Client: The site is a largely nonpolar surface of helices and strands, with a few polar groups among them. How does a nanobody cover that much hydrocarbon without burying polar atoms that lack partners? My target is an Actinomycetota protein containing a mycothiol-dependent maleylpyruvate isomerase metal-binding domain.

Target sequence: MSKGAIEGLQAEVIRAKELFATLTPEEWAAPSGCTGWRVQDVAQHMAAVYQQIAAADTIEVDVSAAEGAEATAEVVVQARKEWTVDQVVAAYDEWSEKGVAALAALQEPPMADTVVPLGDLGSHPMHLLGDAIAFDHYCHLRHDIGAAVDRAARLPKDPTVLGPAVDWMLAGLPQMCADALASAPQQPINLVFDGPAAHSFCLTPGDPAAGPQWIIANGADDDAPVIRTTAHDFISWATKRADWRDTSTGDVSQPTVAAVLDVVNVI

Starting nanobody: QVQLVESGGGLVQVGGSLRLSCVVSGSLALLLIEGWYRQAPGKRREMVADIFIQIFSFYAGSVKGRFTISRDNAKKTSYLQMNNVKPEDTGVYYCRLMAVDDYWGQGTQVTVSS

The two are predicted to dock like this:
């Protein structure tokens, strides 16, 4: 169950609205950490994700032919490229409220446990959509808008958002990275997140009898290397916005660690 | 008050094509899944195609590559394009919308003749 994700999202929506109210025209127009997107485009995308969840039939462009989550996002951003900042802010205000309410409804049985295929994101129970949006908001505010706007980069590393964001990333990582990890060295790696939303796990090849699936194991593998980072930094490097080496300590010099971590790409 | 009305069913020859439509009347909050299901006589209703939040589609293996789900938001209409139909495609086809509640149309008959 992901009811904690909803509380974290409510706090993030407040932070986003307050941030957007302070952005200058130059800041809105600046390139973001998302290649090809202005800060304005990131904000529009954040509103559109809520709109897609709450009322997909109100999106004016057909996205069903887009292949994958990133292609879908690009179609909507391009369709709305000529929106004014005022239109973007109004859309965020409306759809964040309706979207959070929709995500809260998905926390209740039987919908919460209904597994849906999400294309290149894998198959997941519906309640994890709340965690997915917590990840989306955290990353876009701090790492994408924050690439252009320092006060966005410095927003609080709030564990009520970071926890659910990490839960989503770890639920998705085995499915999203399946092909790349199958070709990587079969080296388990212990990951330890220090700081807010502290967490530890082992990224490891699964049972060979079940096929070449990698898994997230709750216990450490005493024979495996250990990499230390933070939840905040993991969101950045596991999505390929940064190099994991820049914010990690521990067994960082082992070539097999690099060969595994270099192929991690969560979207 | 939400109503689903299917149309476009009928008789089609093996190898032919047919396009089913589902018109939605009323307003839906939280539209999550749009889909097409079918039921042959004496068999369970089965999923043919689903699309989640108009982004993520999934098809039954028996129809993949032959059937396509799509939507026209302006017309509030979901479509199932059925190409290269086979005798096993015969059945009653239902459109489904899942929001907070689960909504079904009354069904439209598709009969594939040799």
């Amino acid at each position: 169950m992901s009811k904690g994700a909803i509380e974290g999202l409510q706090a993030e929506v407040i932070r986003a609205k307050e941030l957007f109210a302070t952005l200058t025209p130059e800041e809105w127009a600046a390139p973001s950490g998302c290649t090809g997107w202005r800060v304005q485009d990131v904000a529009q995308h954040m509103a559109a994700v809520y709109q897609q969840i709450a009322a997909a039939d109100t999106i004016e462009v057909d996205v069903s032919a887009a292949e994958g989550a990133e292609a879908t996002a690009e179609v909507v951003v391009q369709a709305r490229k000529e929106w004014t900042v005022d239109q973007v802010v109004a859309a965020y205000d409306e759809w964040s409220e309706k979207g959070v309410a929709a995500l809260a409804a998905l926390q209740e049985p039987p919908m919460a446990d209904t597994v849906v295929p999400l294309g290149d994101l894998g198959s997941h129970p519906m309640h994890l959509l709340g965690d997915a949006i917590a990840f989306d908001h955290y990353c876009h505010l701090r790492h994408d808008i924050g690439a252009a706007v320092d006060r966005a980069a410095r927003l609080p590393k709030d564990p009520t958002v970071l926890g659910p964001a990490v839960d989503w990333m770890l639920a998705g990582l085995p499915q999203m990275c399946a092909d790349a990890l199958a070709s990587a060295p079969q080296q388990p790696i212990n990951l330890v997140f220090d700081g807010p939303a502290a967490h530890s796990f082992c990224l490891t090849p699964g049972d060979p009898a079940a096929g070449p699936q990698w898994i997230i194991a709750n216990g450490a593998d005493d024979d495996a290397p250990v990499i230390r980072t933070t939840a905040h930094d993991f969101i950045s490097w596991a999505t390929k916005r940064a190099d994991w080496r820049d914010t990690s300590t521990g067994d960082v010099s082992q070539p097999t660690v690099a060969a595994v971590l270099d192929v991690v790409n969560v979207i | 008050q939400v109503q689903l009305v299917e149309s476009g069913g009928g008789l089609v020859q093996v190898g032919g094509s047919l396009r089913l439509s589902c018109v939605v009347s009323g307003s839906l909050a939280l539209l999550l899944i749009e889909g097409w299901y079918r039921q042959a006589p004496g068999k369970r209703r089965e999923m043919v195609a689903d699309i989640f939040i108009q982004i993520f589609s999934f098809y039954a293996g028996s129809v993949k590559g032959r059937f396509t789900i799509s939507r026209d938001n302006a017309k509030k209409t979901s479509y199932l394009q059925m190409n290269n139909v086979k005798p096993e495609d015969t059945g009653v086809y239902y459109c489904r919308l899942m929001a907070v509640d689960d909504y079904w149309g009354q069904g439209t008959q598709v009969t594939v003749s040799s």

Consultant: That depends on the shape and chemistry of each side chain. Every structure and binding effect here is inferred by computation, not observed. Numbering is sequential along each chain, not an antibody scheme.

Client: The binder's Ile55, in CDR2, rests against target Gln52 and Thr72. Does Ile55 to Leu make it stick better?

Consultant: No, predicted binding is worse. The variant has no reliable pose, so its contacts offer no explanation.

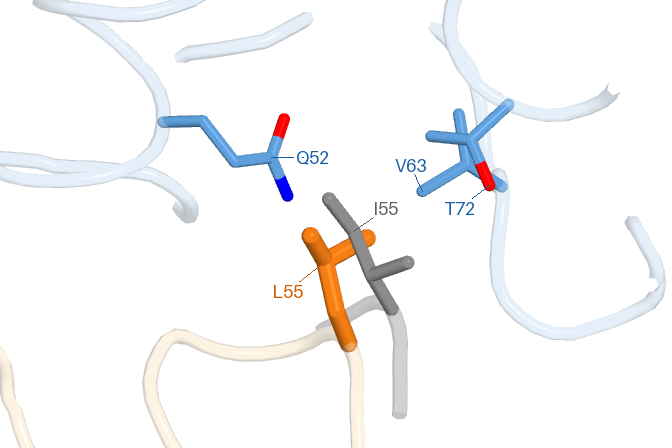
Ile55 to Leu near target Gln52, Val63 and Thr72, with the old side chain gray, the new one orange and target residues blue. Only one of the repeated predictions is pictured each time, with dashes for its possible hydrogen bonds; only those that persist from model to model count as bonds in the text.

Client: Leu30 in CDR1 touches target Ala102 and shares a backbone hydrogen bond with target Ala54. Is Leu30 to Ile worth synthesizing?

Consultant: No, it is expected to bind worse. Its placement is uncertain, though branching next to the backbone may suit this loop poorly.

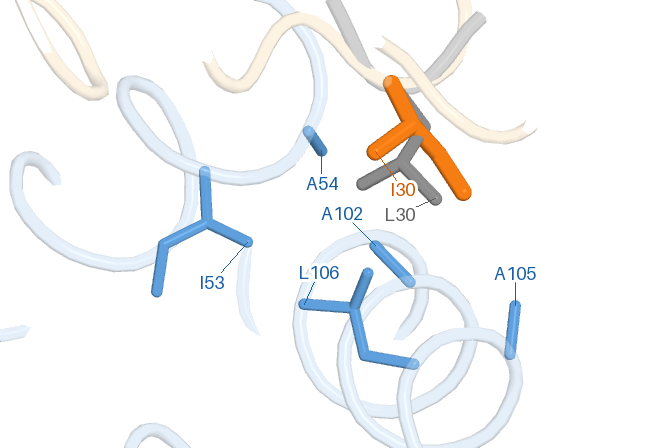
Leu30 to Ile near target Ala54, Ala102 and Leu106.

Client: Ala99 in CDR3 only grazes target Met111. Is Ala99 to Ile an upgrade?

Consultant: It is a predicted downgrade. No dependable pose emerges; the loop may have little tolerance for bulk here.

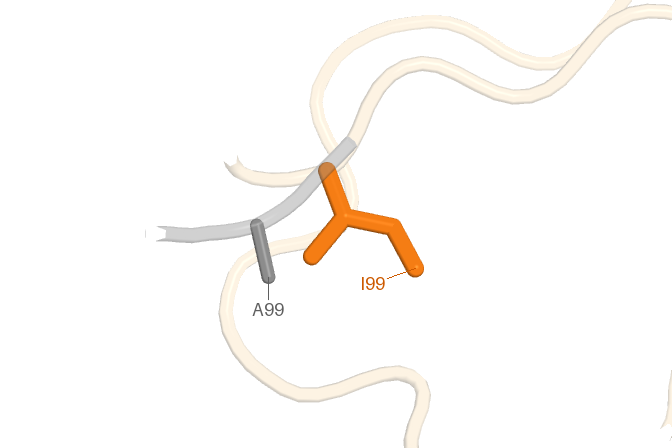
Ala99 to Ile, with no target residue close enough to draw.

Client: Phe58 in CDR2 lies against target Pro117. Does Phe58 to Asn tighten binding?

Consultant: Yes, modelled binding improves, and this becomes the parent sequence. Asn58 still meets Pro117, so that contact apparently needs no ring. The binder's Ile53 gains contact with the target's Ile53, while binder Leu30 loses its backbone bond and binder Leu31 leaves target Asp57. The nanobody may be settling differently.

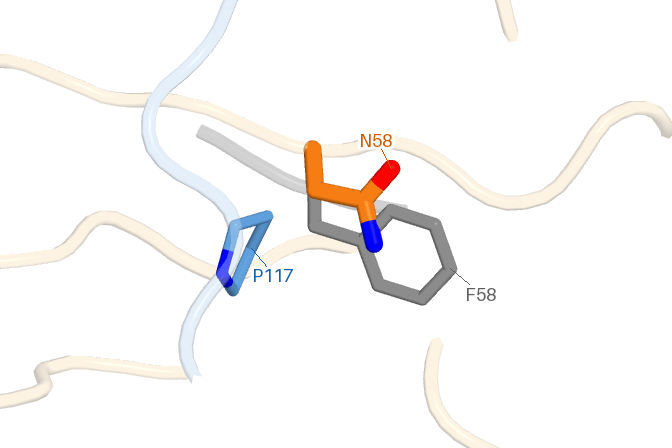
Phe58 to Asn beside target Pro117.

Client: Leu32 in CDR1 sits against target Leu106, Met111 and Met126. Is Leu32 to Ile worth making?

Consultant: No, the prediction is weaker binding. Ile32 keeps no consistent contact with the target. It is just as nonpolar, but branching nearer the backbone probably costs it the reach to that patch.

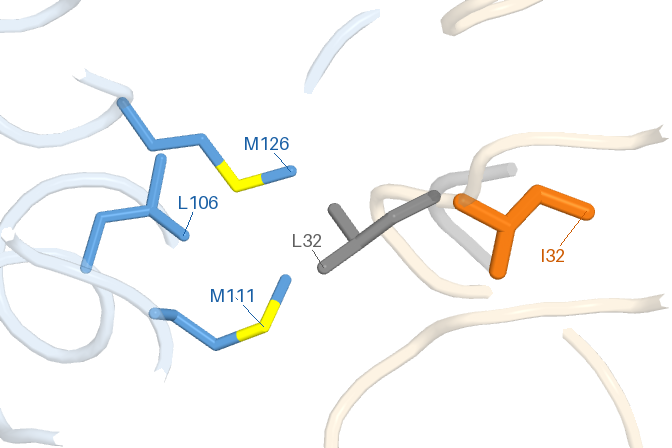
Leu32 to Ile near target Leu106, Met111 and Met126.

Client: Gln54 in CDR2 contacts target Ala56. Would Gln54 to Phe beat the parent sequence?

Consultant: It is a sideways move in the predictions, so Gln54 stays. The ring touches target Ala56 and Asp57, and binder Met98 picks up target Met111. Extra contact need not help, and a charged aspartate is probably a poor partner for a ring face.

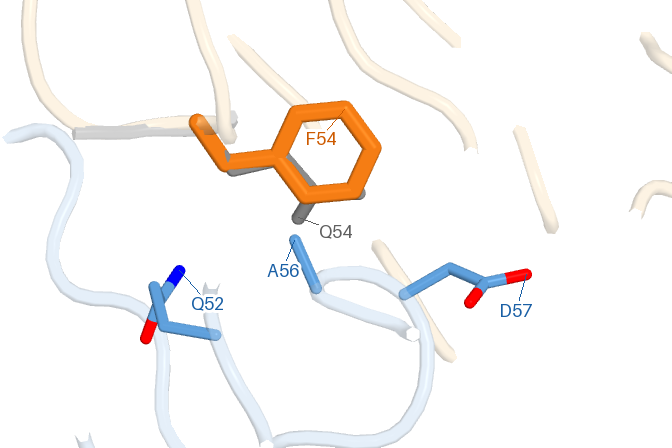
Gln54 to Phe near target Gln52, Ala56 and Asp57.

Client: Back to Ile55, against target Gln52 and Thr72. Does Ile55 to Pro strengthen the grip?

Consultant: No, computed binding is far worse, and the pose is unreliable. Proline restricts the backbone and removes its amide hydrogen, which could distort CDR2.

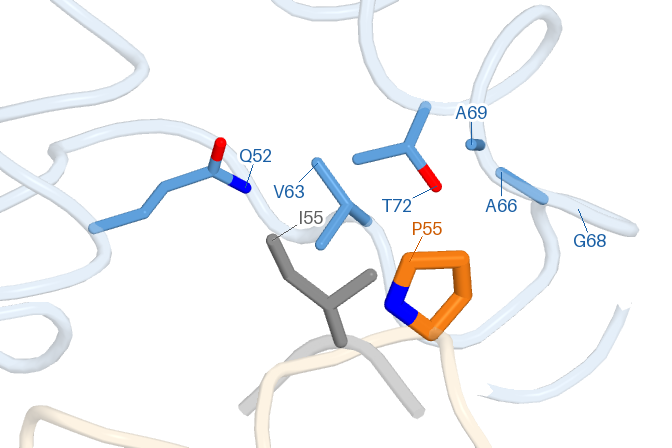
Ile55 to Pro near target Gln52, Val63 and Thr72.

Client: Phe56 in CDR2 covers target Leu118 and Leu121. Should I synthesize Phe56 to Gln?

Consultant: No, it is expected to bind far worse. There is no trustworthy pose, but a polar amide is plausibly a poor replacement for a ring against two leucines.

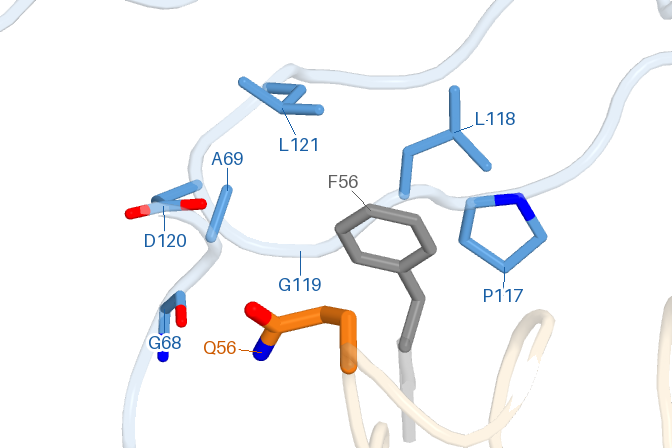
Phe56 to Gln near target Pro117, Leu118 and Leu121.

Client: The binder's Ile53, in CDR2, touches the target's Ile53 and hydrogen-bonds through its backbone to target Gln52. Is Ile53 to Val a step up?

Consultant: It is a predicted step down. Valine only brushes target Gln52, Ile53 and Ala56, although binder Phe56 gains target Ala69. Losing one carbon seems to loosen the fit against this helix.

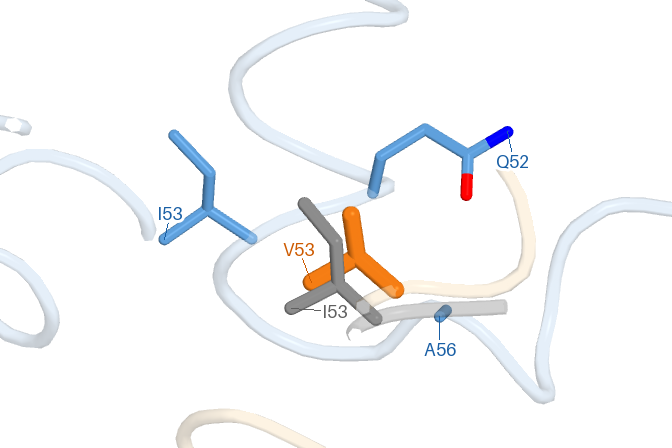
Binder Ile53 to Val near target Gln52, Ile53 and Ala56.

Client: Does Ala99 to Gly, at that glancing contact with target Met111, improve binding?

Consultant: Yes, it is predicted to, and it joins Asn58 in the parent sequence. Gly99 still hardly meets Met111, while binder Leu30 now rests on target Ala54. The benefit may be indirect, with glycine letting CDR3 take a more favorable shape.

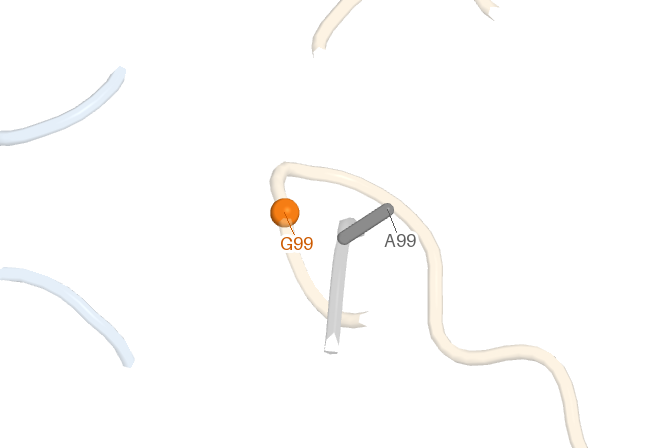
Ala99 to Gly, with no target residue within drawing range.

Client: Glu34 in CDR1 has no lasting contact with the target. Is Glu34 to Met worth synthesizing?

Consultant: No, modelled binding is far worse, with no reliable pose. The contacts don't explain it, though the glutamate might support the nanobody's own loops.

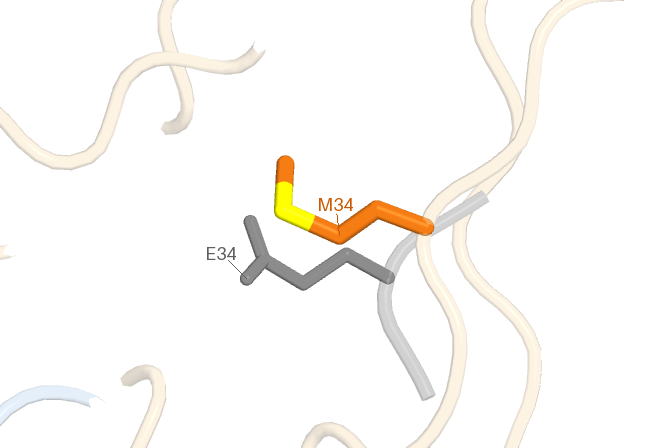
Glu34 to Met, with no target residue near enough to show.

Client: Is Phe56 to Asp an upgrade at the ring's contact with target Leu118 and Leu121?

Consultant: It is a large predicted downgrade, and the placement is again uncertain. Burying a charge against leucines is costly, and both polar replacements suggest a need for nonpolar bulk.

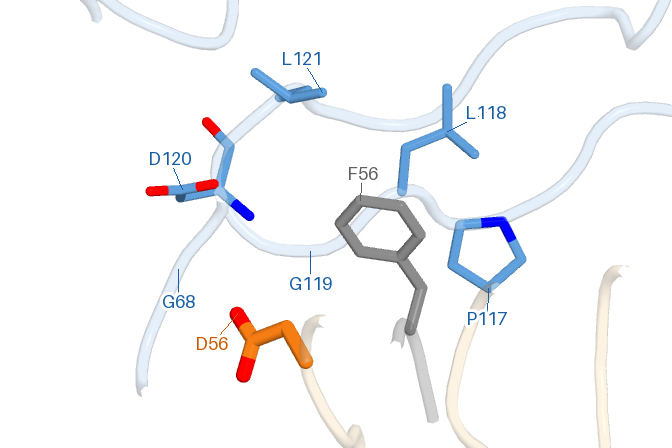
Phe56 to Asp near target Leu118, Asp120 and Leu121.

Client: Leu30 now lies against target Ala54 and Ala102. Does Leu30 to Arg make the binder hold more tightly?

Consultant: No, computed binding weakens. Arginine only skims the two alanines, whose methyl groups offer its charge nothing. Given the isoleucine result, leucine's shape probably matters as well as its nonpolar character.

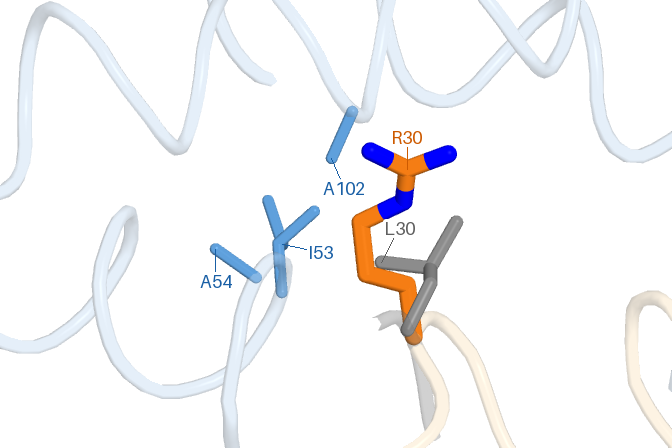
Leu30 to Arg near target Ile53, Ala54 and Ala102.

Client: Gly99 makes only fleeting contact with target Met111. Is Gly99 to Met worth making?

Consultant: No, it is expected to bind worse. Even methionine scarcely reaches Met111, and binder Leu30 trades its packing on target Ala54 for a backbone hydrogen bond. All the variants here fit a preference for minimal bulk.

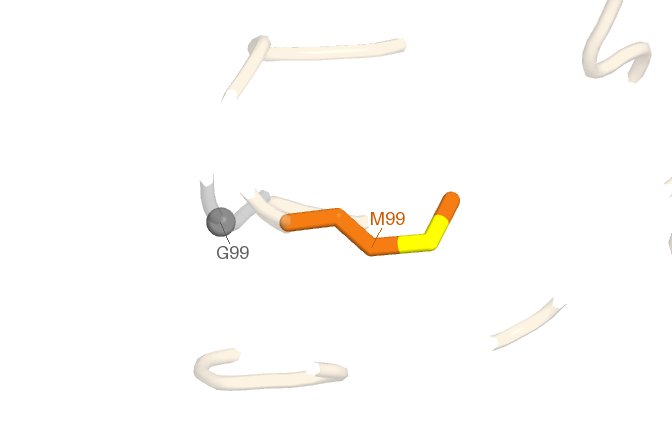
Gly99 to Met, with no target residue close enough to appear.

Client: Ile55's target neighbors, Gln52 and Thr72, are both polar. Is Ile55 to Asn an improvement?

Consultant: No, it is a large predicted setback. Asn55 hydrogen-bonds to target Thr72 and the backbone of target Val63, also packing against that valine, and binder Ile33 gains target Val116. But binder Phe52 loses target Met126, and binder Ile53 loses both its bond to target Gln52 and its contact with target Ile53. The new bonds seem to come at the cost of CDR2's fit.

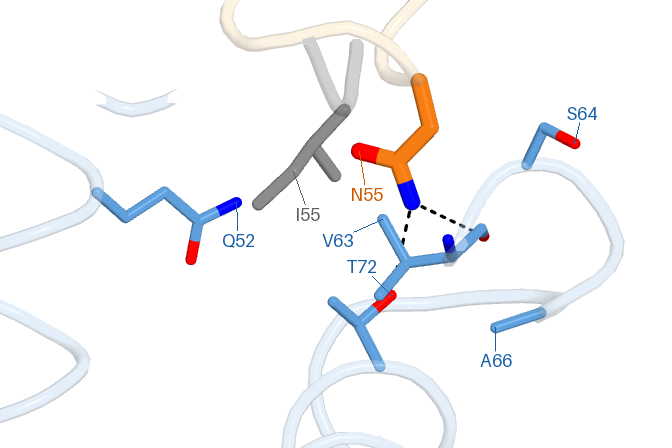
Ile55 to Asn near target Gln52, Val63 and Thr72.

Client: With Asn58 and Gly99 in place, does Ile55 to Leu help at that same Gln52 and Thr72 contact?

Consultant: No, predicted binding stays roughly where it is, so Ile55 remains. Leucine keeps both target contacts. Since this substitution fares worse in the starting nanobody, its effect appears to depend on the surrounding sequence.

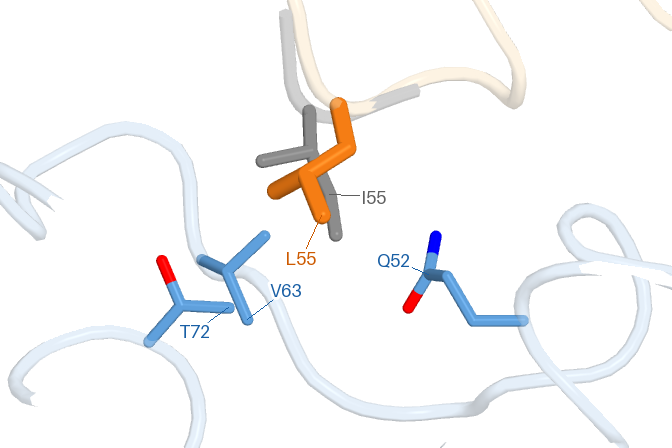
Ile55 to Leu beside target Gln52, Val63 and Thr72.

Client: In the current parent sequence, Leu32 only brushes target Ile53, Leu106 and Met111. Is Leu32 to Phe worth synthesizing?

Consultant: Yes, it likely is: predicted binding improves, and the substitution is kept. Phe32 settles against target Ala102, Leu106 and Met111. The larger ring probably fills nonpolar space that leucine now underfills and isoleucine misses.

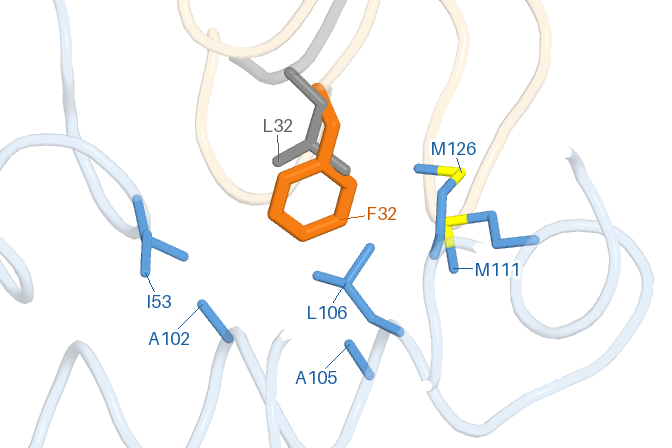
Leu32 to Phe near target Ala102, Leu106 and Met111.

Client: Which design is best overall?

Consultant: The one combining Leu32 to Phe, Phe58 to Asn and Ala99 to Gly. It is predicted to bind far better than the starting nanobody, with moderate confidence in the modelled interface.

Final nanobody: QVQLVESGGGLVQVGGSLRLSCVVSGSLALLFIEGWYRQAPGKRREMVADIFIQIFSNYAGSVKGRFTISRDNAKKTSYLQMNNVKPEDTGVYYCRLMGVDDYWGQGTQVTVSS

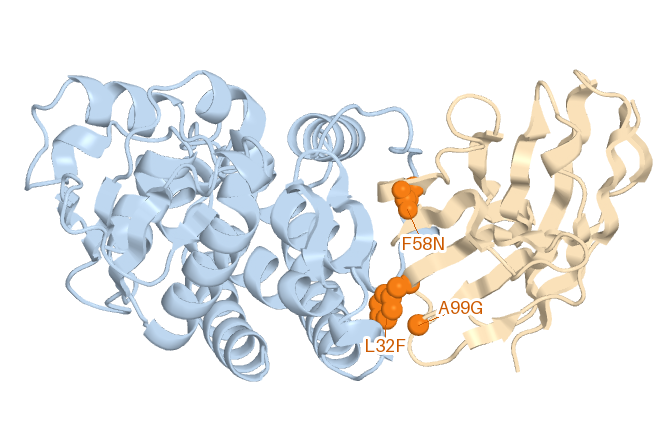
The final complex, with the target pale blue, the binder pale orange and side chains that differ from the start as orange spheres.

Client: So what does this target want from a binder?

Consultant: The predictions favor well-fitted nonpolar side chains in CDR1 and CDR2. In CDR1, that means Leu30 against target Ala102 and an aromatic ring at 32 across target Ala102, Leu106 and Met111. In CDR2, it means Ile53 against the target's Gln52 and Ile53, isoleucine or possibly leucine at 55 by target Thr72, and Phe56 on target Leu118. The binder's Phe52 spans target Val116, Leu118, Met126 and Leu129, though no variant tests it.

Away from that core, the predictions prefer the smaller Asn58, Gly99 and the original Glu34, and a ring at 54 adds nothing. They disfavor polar or charged replacements at binder positions 30, 55 and 56, proline at 55, isoleucine at 30 or 32, shortening 53, and bulk at 99.